Researcher: The target is a glyoxalase from Actinomycetota, possibly a single domain of it, and the binder is an antibody Fv.

Target sequence: MPSTTSSITEIGRVIIPVADQDRALAFYTEKLGLDVIADIPFGEGDRWIEVAPPGARTAVAFGPVLDGRVGVPTGVSFKTPDADALHDELAARGVDVDDVIAPPGAPRMFFFRDADSNTLHAAQEV

Starting design: VH: QVQLTESGPGLVAPSQSLSITCTVSGFSLTKYSVHWVRQPPGKGLEWLVVIKKDGLKFYNSALKSRLSISKDNSKSQVFLKMNSLQTDDTAMYYCARDKYFEYWGQGTTLTVSS VL: DIELTQSPATLSVTPGDSVSLSCRASQSIMFQLHWYQQKSHESPRLLIKYAFERLSGIPSRFSGSGSGTDFTLSINSVETEDFGMYFCQQSASSPRTFGGGTKLEIK

Modelled complex:
């Protein structure tokens, strides 16, 4: 083991750019089934919104709409016990999903887009 | 059978506007996105714009001010408009389906010549 | 925008040689990299989707590998029909982008 230690205990939030916070909130709660864990005022008329799976410590956050740049690769990976089942569920709810893939040396996964066309993915737990 | 067919004016003078139509068959525009891609003679491929199944649009950032896209789901047609044409807009223009382009049209040539 | 850099610009080979074409992304796109072949006066043809998944009807001598930022298209024992242009394309971000291409030509 390296001798270096860290006071970092976890990744707390991952920020996703959104053009419309209400539309984003609706997607993450209604399509993905995440819980709202914070929705608080932030600046003039803007909000800080956090969503997460039930019981999760790490959350996705969307803050004030800044430069309007959306449709980005977020790097966010959701875990699921069954990638194929989740894929079919999201497709039935109208989510823009790609086919499930099985990359060499990696779990089953699929990419999908949120309401602002940001790219996320879901990967099967190992 | 999935098919895409582009049609356009062929030859246009500089500074004018262009309209190109992609007519699709074998799938519904309410279920698939359509993209426009161009290729100048002897050069590579340049992605231009997408209109998604829900009508959301994303543009090549360098060309955004000159491009617009629309569709008519009932006529199975997608329309590309480009303003302020320049000679370097001369290219083959393709429409293609979805996020990775398994299906392409045959392309339509646009020549912008003074 | 995500830049895709293809190298080399040209590969001159004899039929029967095996080759590798490189595509490098300016930031991670995981597996969202697709490979196309384009012959003169034709529309591009999708060969490989998601870095590794060969489309139906594509010969098994074509294979793709890589993830993140570094991707490779391999052609095992090049045939005369394989000469032409090869492009990579990313679907991770809007706008979509293509690499500049690699020309595979007879030596």
């Amino acid at each position: 083991m390296p001798s270096t230690t860290s006071s970092i205990t976890e990744i707390g939030r991952v920020i996703i750019p959104v053009a419309d916070q209400d539309r984003a909130l609706a997607f993450y709660t209604e399509k993905l089934g995440l819980d709202v864990i914070a929705d608080i005022p932030f600046g003039e008329g803007d909000r800080w919104i956090e969503v997460a799976p039930p019981g999760a410590r790490t959350a996705v956050a969307f803050g004030p709409v800044l430069d309007g740049r959306v449709g980005v690769p977020t790097g966010v990976s959701f875990k699921t016990p069954d990638a194929d089942a989740l894929h079919d569920e999201l497709a039935a709810r109208g989510v823009d999903v790609d086919d499930v893939i099985a990359p060499p040396g990696a779990p089953r996964m699929f990419f999908f887009r949120d309401a602002d066309s940001n790219t996320l993915h879901a990967a099967q737990e190992v | 059978q999935v098919q895409l067919t582009e049609s356009g004016p062929g030859l246009v003078a500089p500074s004018q506007s262009l309209s190109i139509t992609c007519t699709v068959s074998g799938f519904s525009l309410t279920k698939y996105s359509v993209h426009w891609v161009r290729q100048p003679p002897g050069k590579g491929l340049e992605w231009l714009v997408v209109i998604k199944k829900d009508g959301l649009k994303f543009y090549n950032s360098a060309l955004k001010s000159r491009l617009s896209i629309s569709k008519d789901n009932s006529k199975s047609q997608v329309f590309l408009k480009m303003n302020s044409l320049q000679t370097d807009d001369t290219a083959m223009y393709y429409c293609a389906r979805d996020k990775y382009f398994e299906y392409w049209g045959q392309g339509t040539t646009l020549t912008v010549s003074s | 925008d995500i830049e895709l850099t293809q190298s080399p610009a040209t590969l001159s080979v004899t039929p029967g040689d095996s080759v590798s074409l490189s595509c490098r992304a300016s930031q991670s796109i995981m597996f969202q990299l697709h490979w196309y072949q384009q012959k003169s006066h034709e529309s591009p043809r999708l060969l490989i989707k998601y870095a590794f998944e060969r489309l139906s009807g594509i010969p098994s001598r074509f294979s793709g590998s890589g993830s993140g930022t570094d991707f490779t298209l391999s052609i095992n024992s090049v045939e005369t029909e394989d000469f032409g242009m090869y492009f990579c394309q990313q679907s991770a971000s809007s706008p979509r982008t293509f690499g500049g291409g690699t020309k595979l030509e007879i030596k």

How does the binder sit?

Modeller: Every structure and outcome here is computed, with effects on binding judged from predicted interfaces rather than measured. Numbering is sequential along each chain, and residues called heavy or light are the binder's.

Light Met30 and Gln32 rest on the target's Phe111, in a strand, while light Phe31 meets Pro103 and Met109. Light Phe52 covers the target loop from Ile101 to Pro104. Heavy Lys52 and Lys99 form salt bridges with the target's Asp96, light Lys49 pairs with Asp99, and light Tyr50 hydrogen-bonds to Asp98. CDR-L3 adds hydrogen bonds to the target's Gly71 and Thr119.

Researcher: Does changing heavy leucine 56 to arginine, in CDR-H2, weaken or strengthen the grip?

Modeller: It weakens the predicted grip greatly. Leu56 only grazes the target's Ala115 and Ser117, and with arginine the binder has no reliable placement. A long, charged side chain may be hard to accommodate here, but such faint contacts don't explain so large a loss. The starting design remains the parent, the best so far and the base for each edit.

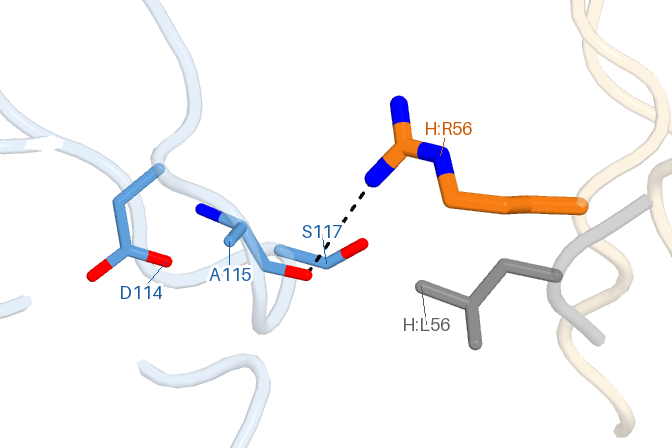
Heavy leucine 56 to arginine near the target's Asp114, Ala115 and Ser117, with the old side chain gray, the new one orange and target residues blue. Only one of the repeated predictions is pictured each time, with dashes for its possible hydrogen bonds; the discussion ignores those that don't recur across predictions.

Researcher: Say whether light phenylalanine 52 to arginine, in CDR-L2, raises binding.

Modeller: It doesn't; predicted binding falls sharply, and the edit is dropped. Phe52 lies against the target's Ile101, Ala102, Pro103 and Pro104, whereas the arginine variant has no trustworthy pose. That stretch is nonpolar, so it plausibly offers a positive charge nothing to pair with.

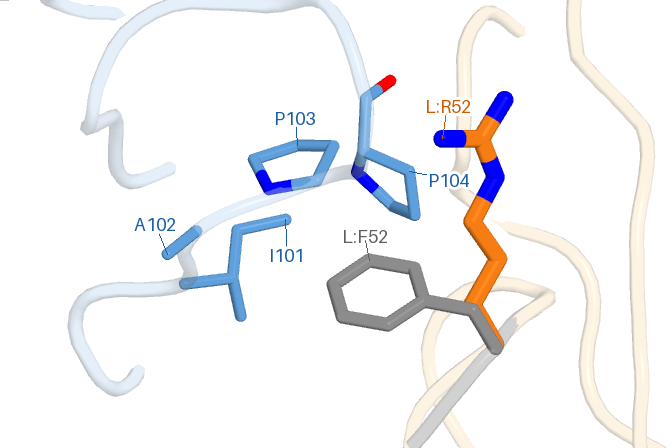
Light phenylalanine 52 to arginine, with the variant laid onto the parent's pose beside the target's Ile101 to Pro104.

Researcher: Is light alanine 92 to phenylalanine, in CDR-L3, expected to enhance or reduce affinity?

Modeller: It is expected to reduce it severely, so alanine stays. Ala92 makes a backbone hydrogen bond to the target's Thr119, and with phenylalanine the complex can't be modelled with confidence. Where the backbone comes this close, there is probably little room for a ring.

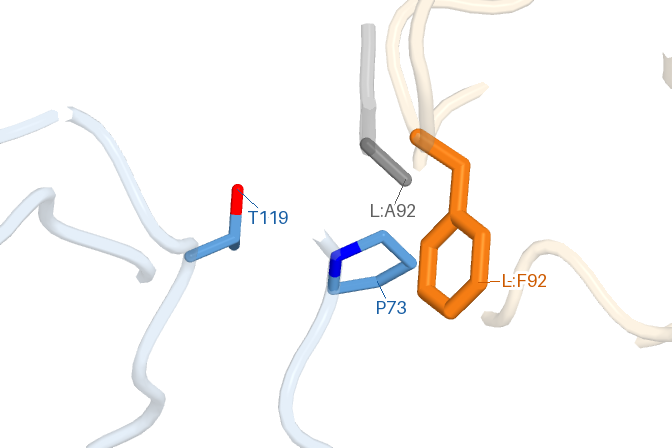
Light alanine 92 to phenylalanine, with the target's Pro73 and Thr119.

Researcher: Would the variant with heavy tyrosine 100 to tryptophan, in CDR-H3, bind less well than the parent?

Modeller: Yes, it is predicted to bind less well, and the parent stands. Tyr100 just brushes the target's Asp99, and tryptophan leaves the binding pose uncertain. The larger double ring may fit poorly, though that is only an inference.

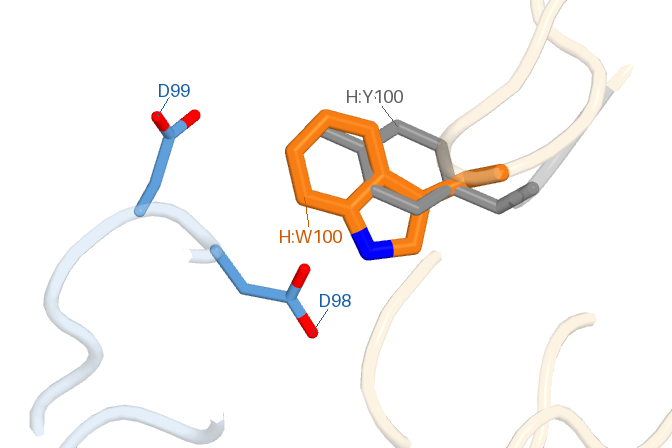
Heavy tyrosine 100 to tryptophan, with the target's Asp98 and Asp99.

Researcher: Does heavy phenylalanine 58 to glutamine, in CDR-H2, improve binding?

Modeller: No, it's roughly neutral in the prediction. Phe58 leans on the target's Ser117, while glutamine only skims Ser117 and Gly71. The ring's contact with a small polar residue seems to be worth little. With nothing gained, the parent keeps phenylalanine.

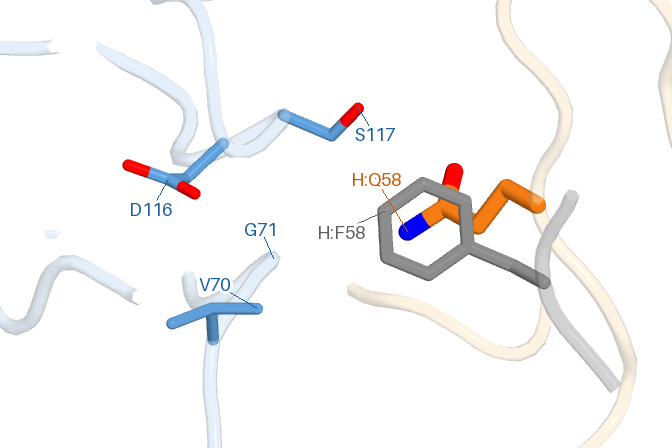
Heavy phenylalanine 58 to glutamine, with the target's Val70, Gly71, Asp116 and Ser117.

Researcher: How would you tag light glutamine 32 to leucine, in CDR-L1: better, worse or a tie?

Modeller: Better, by a large predicted margin. Both side chains sit against the target's Phe111, but leucine offers that ring a hydrocarbon surface in place of a polar amide, which is costly to strip of water. That is the likely source of the gain.

The surroundings shift too. Light Phe31 now reaches Phe111, heavy Phe58 meets the target's Asp116, and heavy Tyr100 settles against Asp99, while light Met30 loses touch with His121. This variant becomes the parent.

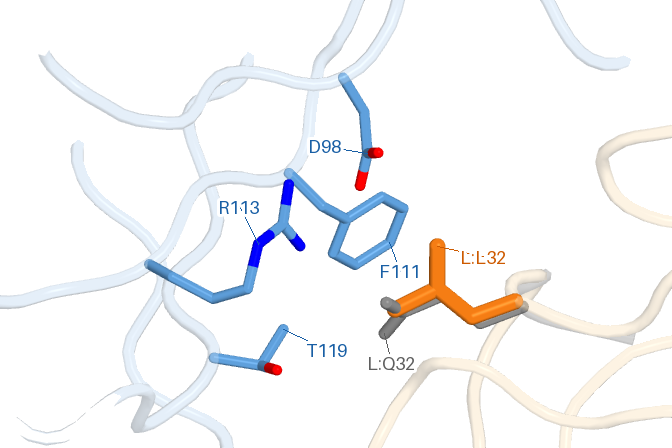
Light glutamine 32 to leucine, with the target's Asp98, Phe111, Arg113 and Thr119.

Researcher: Does light leucine 32 to tyrosine loosen or tighten the hold?

Modeller: It loosens the predicted hold drastically. Leucine's contact with the target's Phe111 gives way to a complex with no dependable pose. Taken with glutamine, this suggests a pocket of limited size that favors a medium nonpolar side chain and can't fit a bulky ring. Leucine stays.

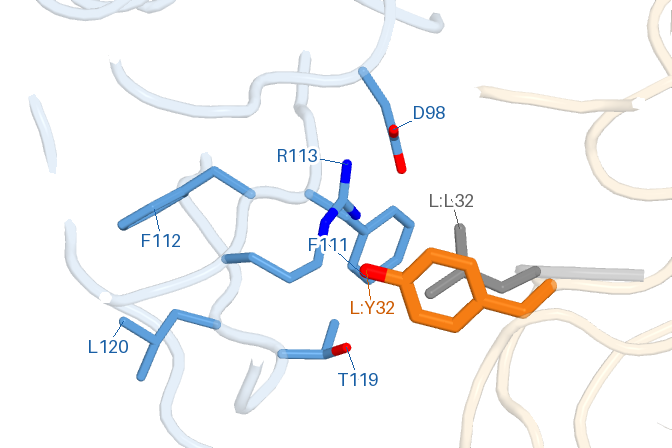
Light leucine 32 to tyrosine, with target residues including Asp98, Phe111, Arg113 and Thr119.

Researcher: Do light methionine 30 to glutamine and light phenylalanine 31 to tyrosine, made together in CDR-L1, raise binding?

Modeller: They do, in the prediction, and both pass into the new parent. Gln30 touches the target's Phe111 as methionine does, and Tyr31 keeps phenylalanine's contacts with Ile101, Pro103, Met109 and Phe111. More polar groups may suit the rim of this patch, where water can reach them. But the unchanged contacts don't explain the gain, and neither edit can be credited alone.

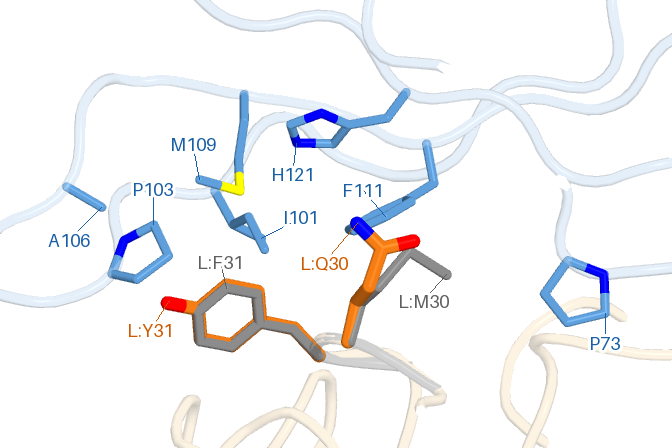
Light methionine 30 to glutamine and phenylalanine 31 to tyrosine, with target residues including Ile101, Pro103, Met109 and Phe111.

Researcher: Should light phenylalanine 52 to methionine enhance affinity or reduce it?

Modeller: It is expected to do neither. Methionine keeps contact with the target's Ile101 and Pro103 but gives up Ala102 and Pro104. Full coverage by a ring appears unnecessary, so arginine's poor showing probably reflects its charge or length. The parent retains phenylalanine.

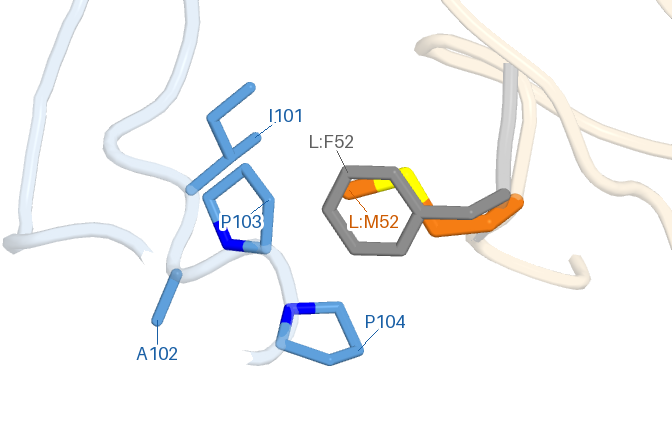
Light phenylalanine 52 to methionine, with the target's Ile101 to Pro104.

Researcher: Would light proline 95 to isoleucine, in CDR-L3, bind less well than the parent?

Modeller: No, it is predicted to bind better, and it becomes the parent. Neither residue has a lasting contact with the target, so the effect is presumably indirect. Removing proline's backbone constraint may let the loop or the two chains settle differently.

Heavy Lys52 gains contact with the target's Ser117, heavy Leu56 with Asp116, and heavy Lys99 with Arg113. Heavy Asp98 also no longer lies near the like-charged target Asp96. Against that, heavy Lys99 and light Tyr50 lose hydrogen bonds to the target backbone at Val97 and Asp99, respectively.

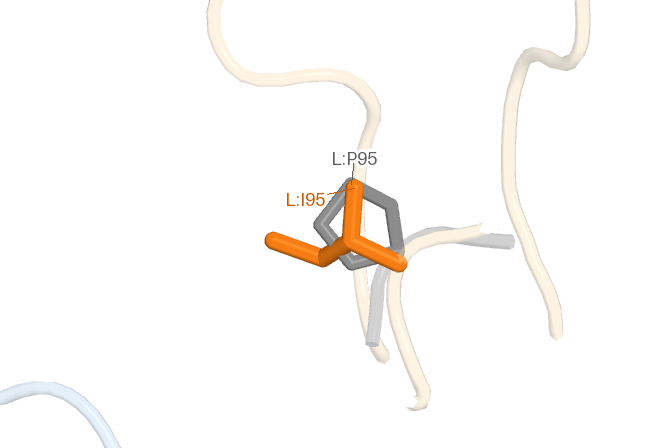
Light proline 95 to isoleucine, with no target residue close enough to be drawn.

Researcher: Do light serine 93 to leucine and light serine 94 to glycine, together in CDR-L3, improve binding?

Modeller: No, they make predicted binding much worse, and both serines stay. Ser93 hydrogen-bonds to the backbone of the target's Gly71, and leucine trades that for contact with Pro73. Ser94 nestles against Gly71, bonds to it backbone to backbone, and hydrogen-bonds to both the backbone and side chain of the target's Ser117. Glycine keeps only the backbone link to Gly71. Losing the hydroxyls is a likely cause, though the blame can't be divided between the edits.

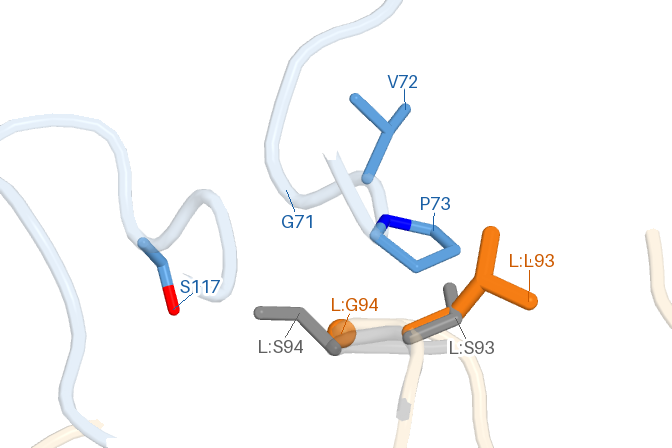
Light serine 93 to leucine and serine 94 to glycine, with the target's Gly71, Val72, Pro73 and Ser117.

Researcher: Is heavy tyrosine 100 to methionine better, worse or a tie?

Modeller: A predicted tie, so tyrosine remains. Its glancing contact with the target's Asp99 disappears. Heavy Lys99 regains its bond to the target's Val97 backbone but leaves Arg113, and heavy Lys52 no longer presses on Ser117. The ring seems dispensable, which fits the idea that tryptophan's trouble is bulk.

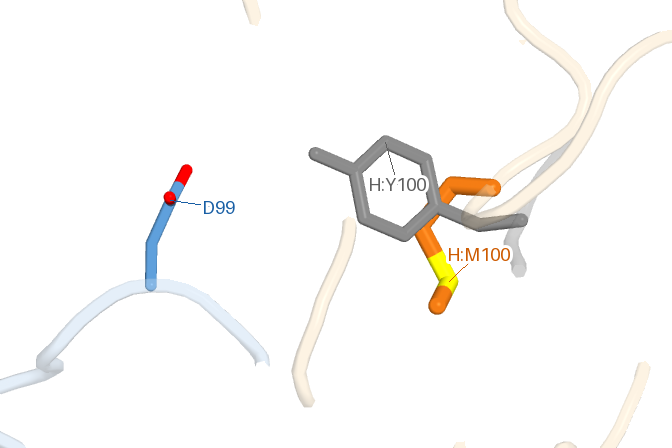
Heavy tyrosine 100 to methionine, with the target's Asp99.

Researcher: Does light serine 94 to threonine weaken or strengthen the grip?

Modeller: Neither; the modelled grip is essentially unchanged. Threonine also carries a hydroxyl and preserves all of serine's contacts with the target's Gly71 and Ser117, so the extra methyl group is apparently tolerated. Shifts elsewhere, such as light Tyr50 gaining the target's Asp99 and heavy Leu56 losing Asp116, bring no net benefit. Serine stays.

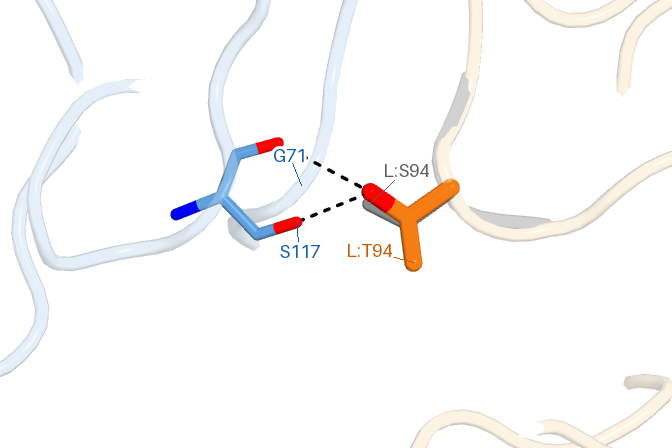
Light serine 94 to threonine, with the target's Gly71 and Ser117.

Researcher: Say whether light phenylalanine 52 to glutamine raises binding.

Modeller: It doesn't; predicted binding is flat, and the parent is kept. In place of the ring's broad contact, glutamine only grazes the target's Pro103 and Pro104. Light Glu53 picks up the target's Ile101 and light Tyr50 picks up Asp99, perhaps compensating. So even a polar side chain is accepted here, and of those tried only the charged one does harm.

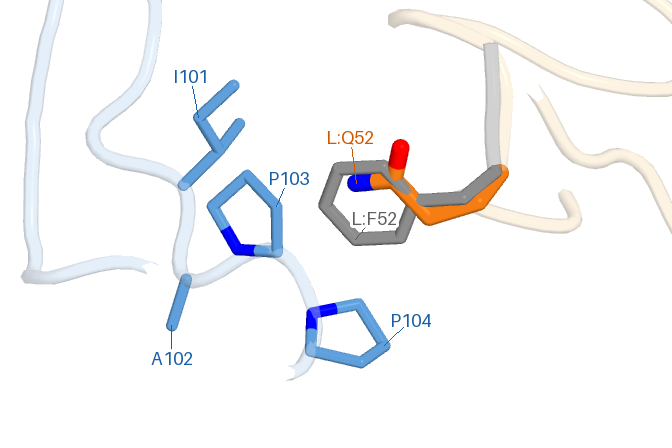
Light phenylalanine 52 to glutamine, with the target's Ile101 to Pro104.

Researcher: Which design is best overall?

Modeller: The one carrying light Gln30, Tyr31, Leu32 and Ile95, with the heavy chain unchanged. It is predicted to bind far better than the starting design, and its interface is modelled with confidence.

Final design: VH: QVQLTESGPGLVAPSQSLSITCTVSGFSLTKYSVHWVRQPPGKGLEWLVVIKKDGLKFYNSALKSRLSISKDNSKSQVFLKMNSLQTDDTAMYYCARDKYFEYWGQGTTLTVSS VL: DIELTQSPATLSVTPGDSVSLSCRASQSIQYLLHWYQQKSHESPRLLIKYAFERLSGIPSRFSGSGSGTDFTLSINSVETEDFGMYFCQQSASSIRTFGGGTKLEIK

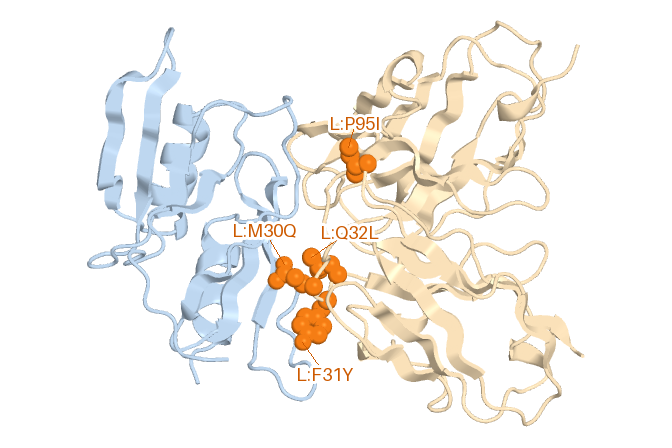
The whole final complex, with the target pale blue, the binder pale orange and side chains that differ from the start as orange spheres.

Researcher: What does this target want from a binder?

Modeller: Above all, the predictions favor a medium nonpolar side chain at light 32, against the target's Phe111. Beside it they favor light Gln30 and Tyr31 as a pair, with the ring over the target's Ile101, Pro103 and Met109. In CDR-L3 they favor a small residue at light 92, serine at 93, serine or threonine at 94 to bond with the target's Gly71 and Ser117, and isoleucine over proline at 95.

Heavy Lys52, heavy Lys99, light Lys49 and light Tyr50 engage the target's Asp96, Asp98 and Asp99 in both the starting and final designs, though no variant tests them. Light 52, heavy 58 and heavy 100 can each give up their ring at little predicted cost.

The predictions argue against bulky rings at light 32 and 92, tryptophan at heavy 100, arginine at light 52 or heavy 56, and removing both hydroxyls from light 93 and 94.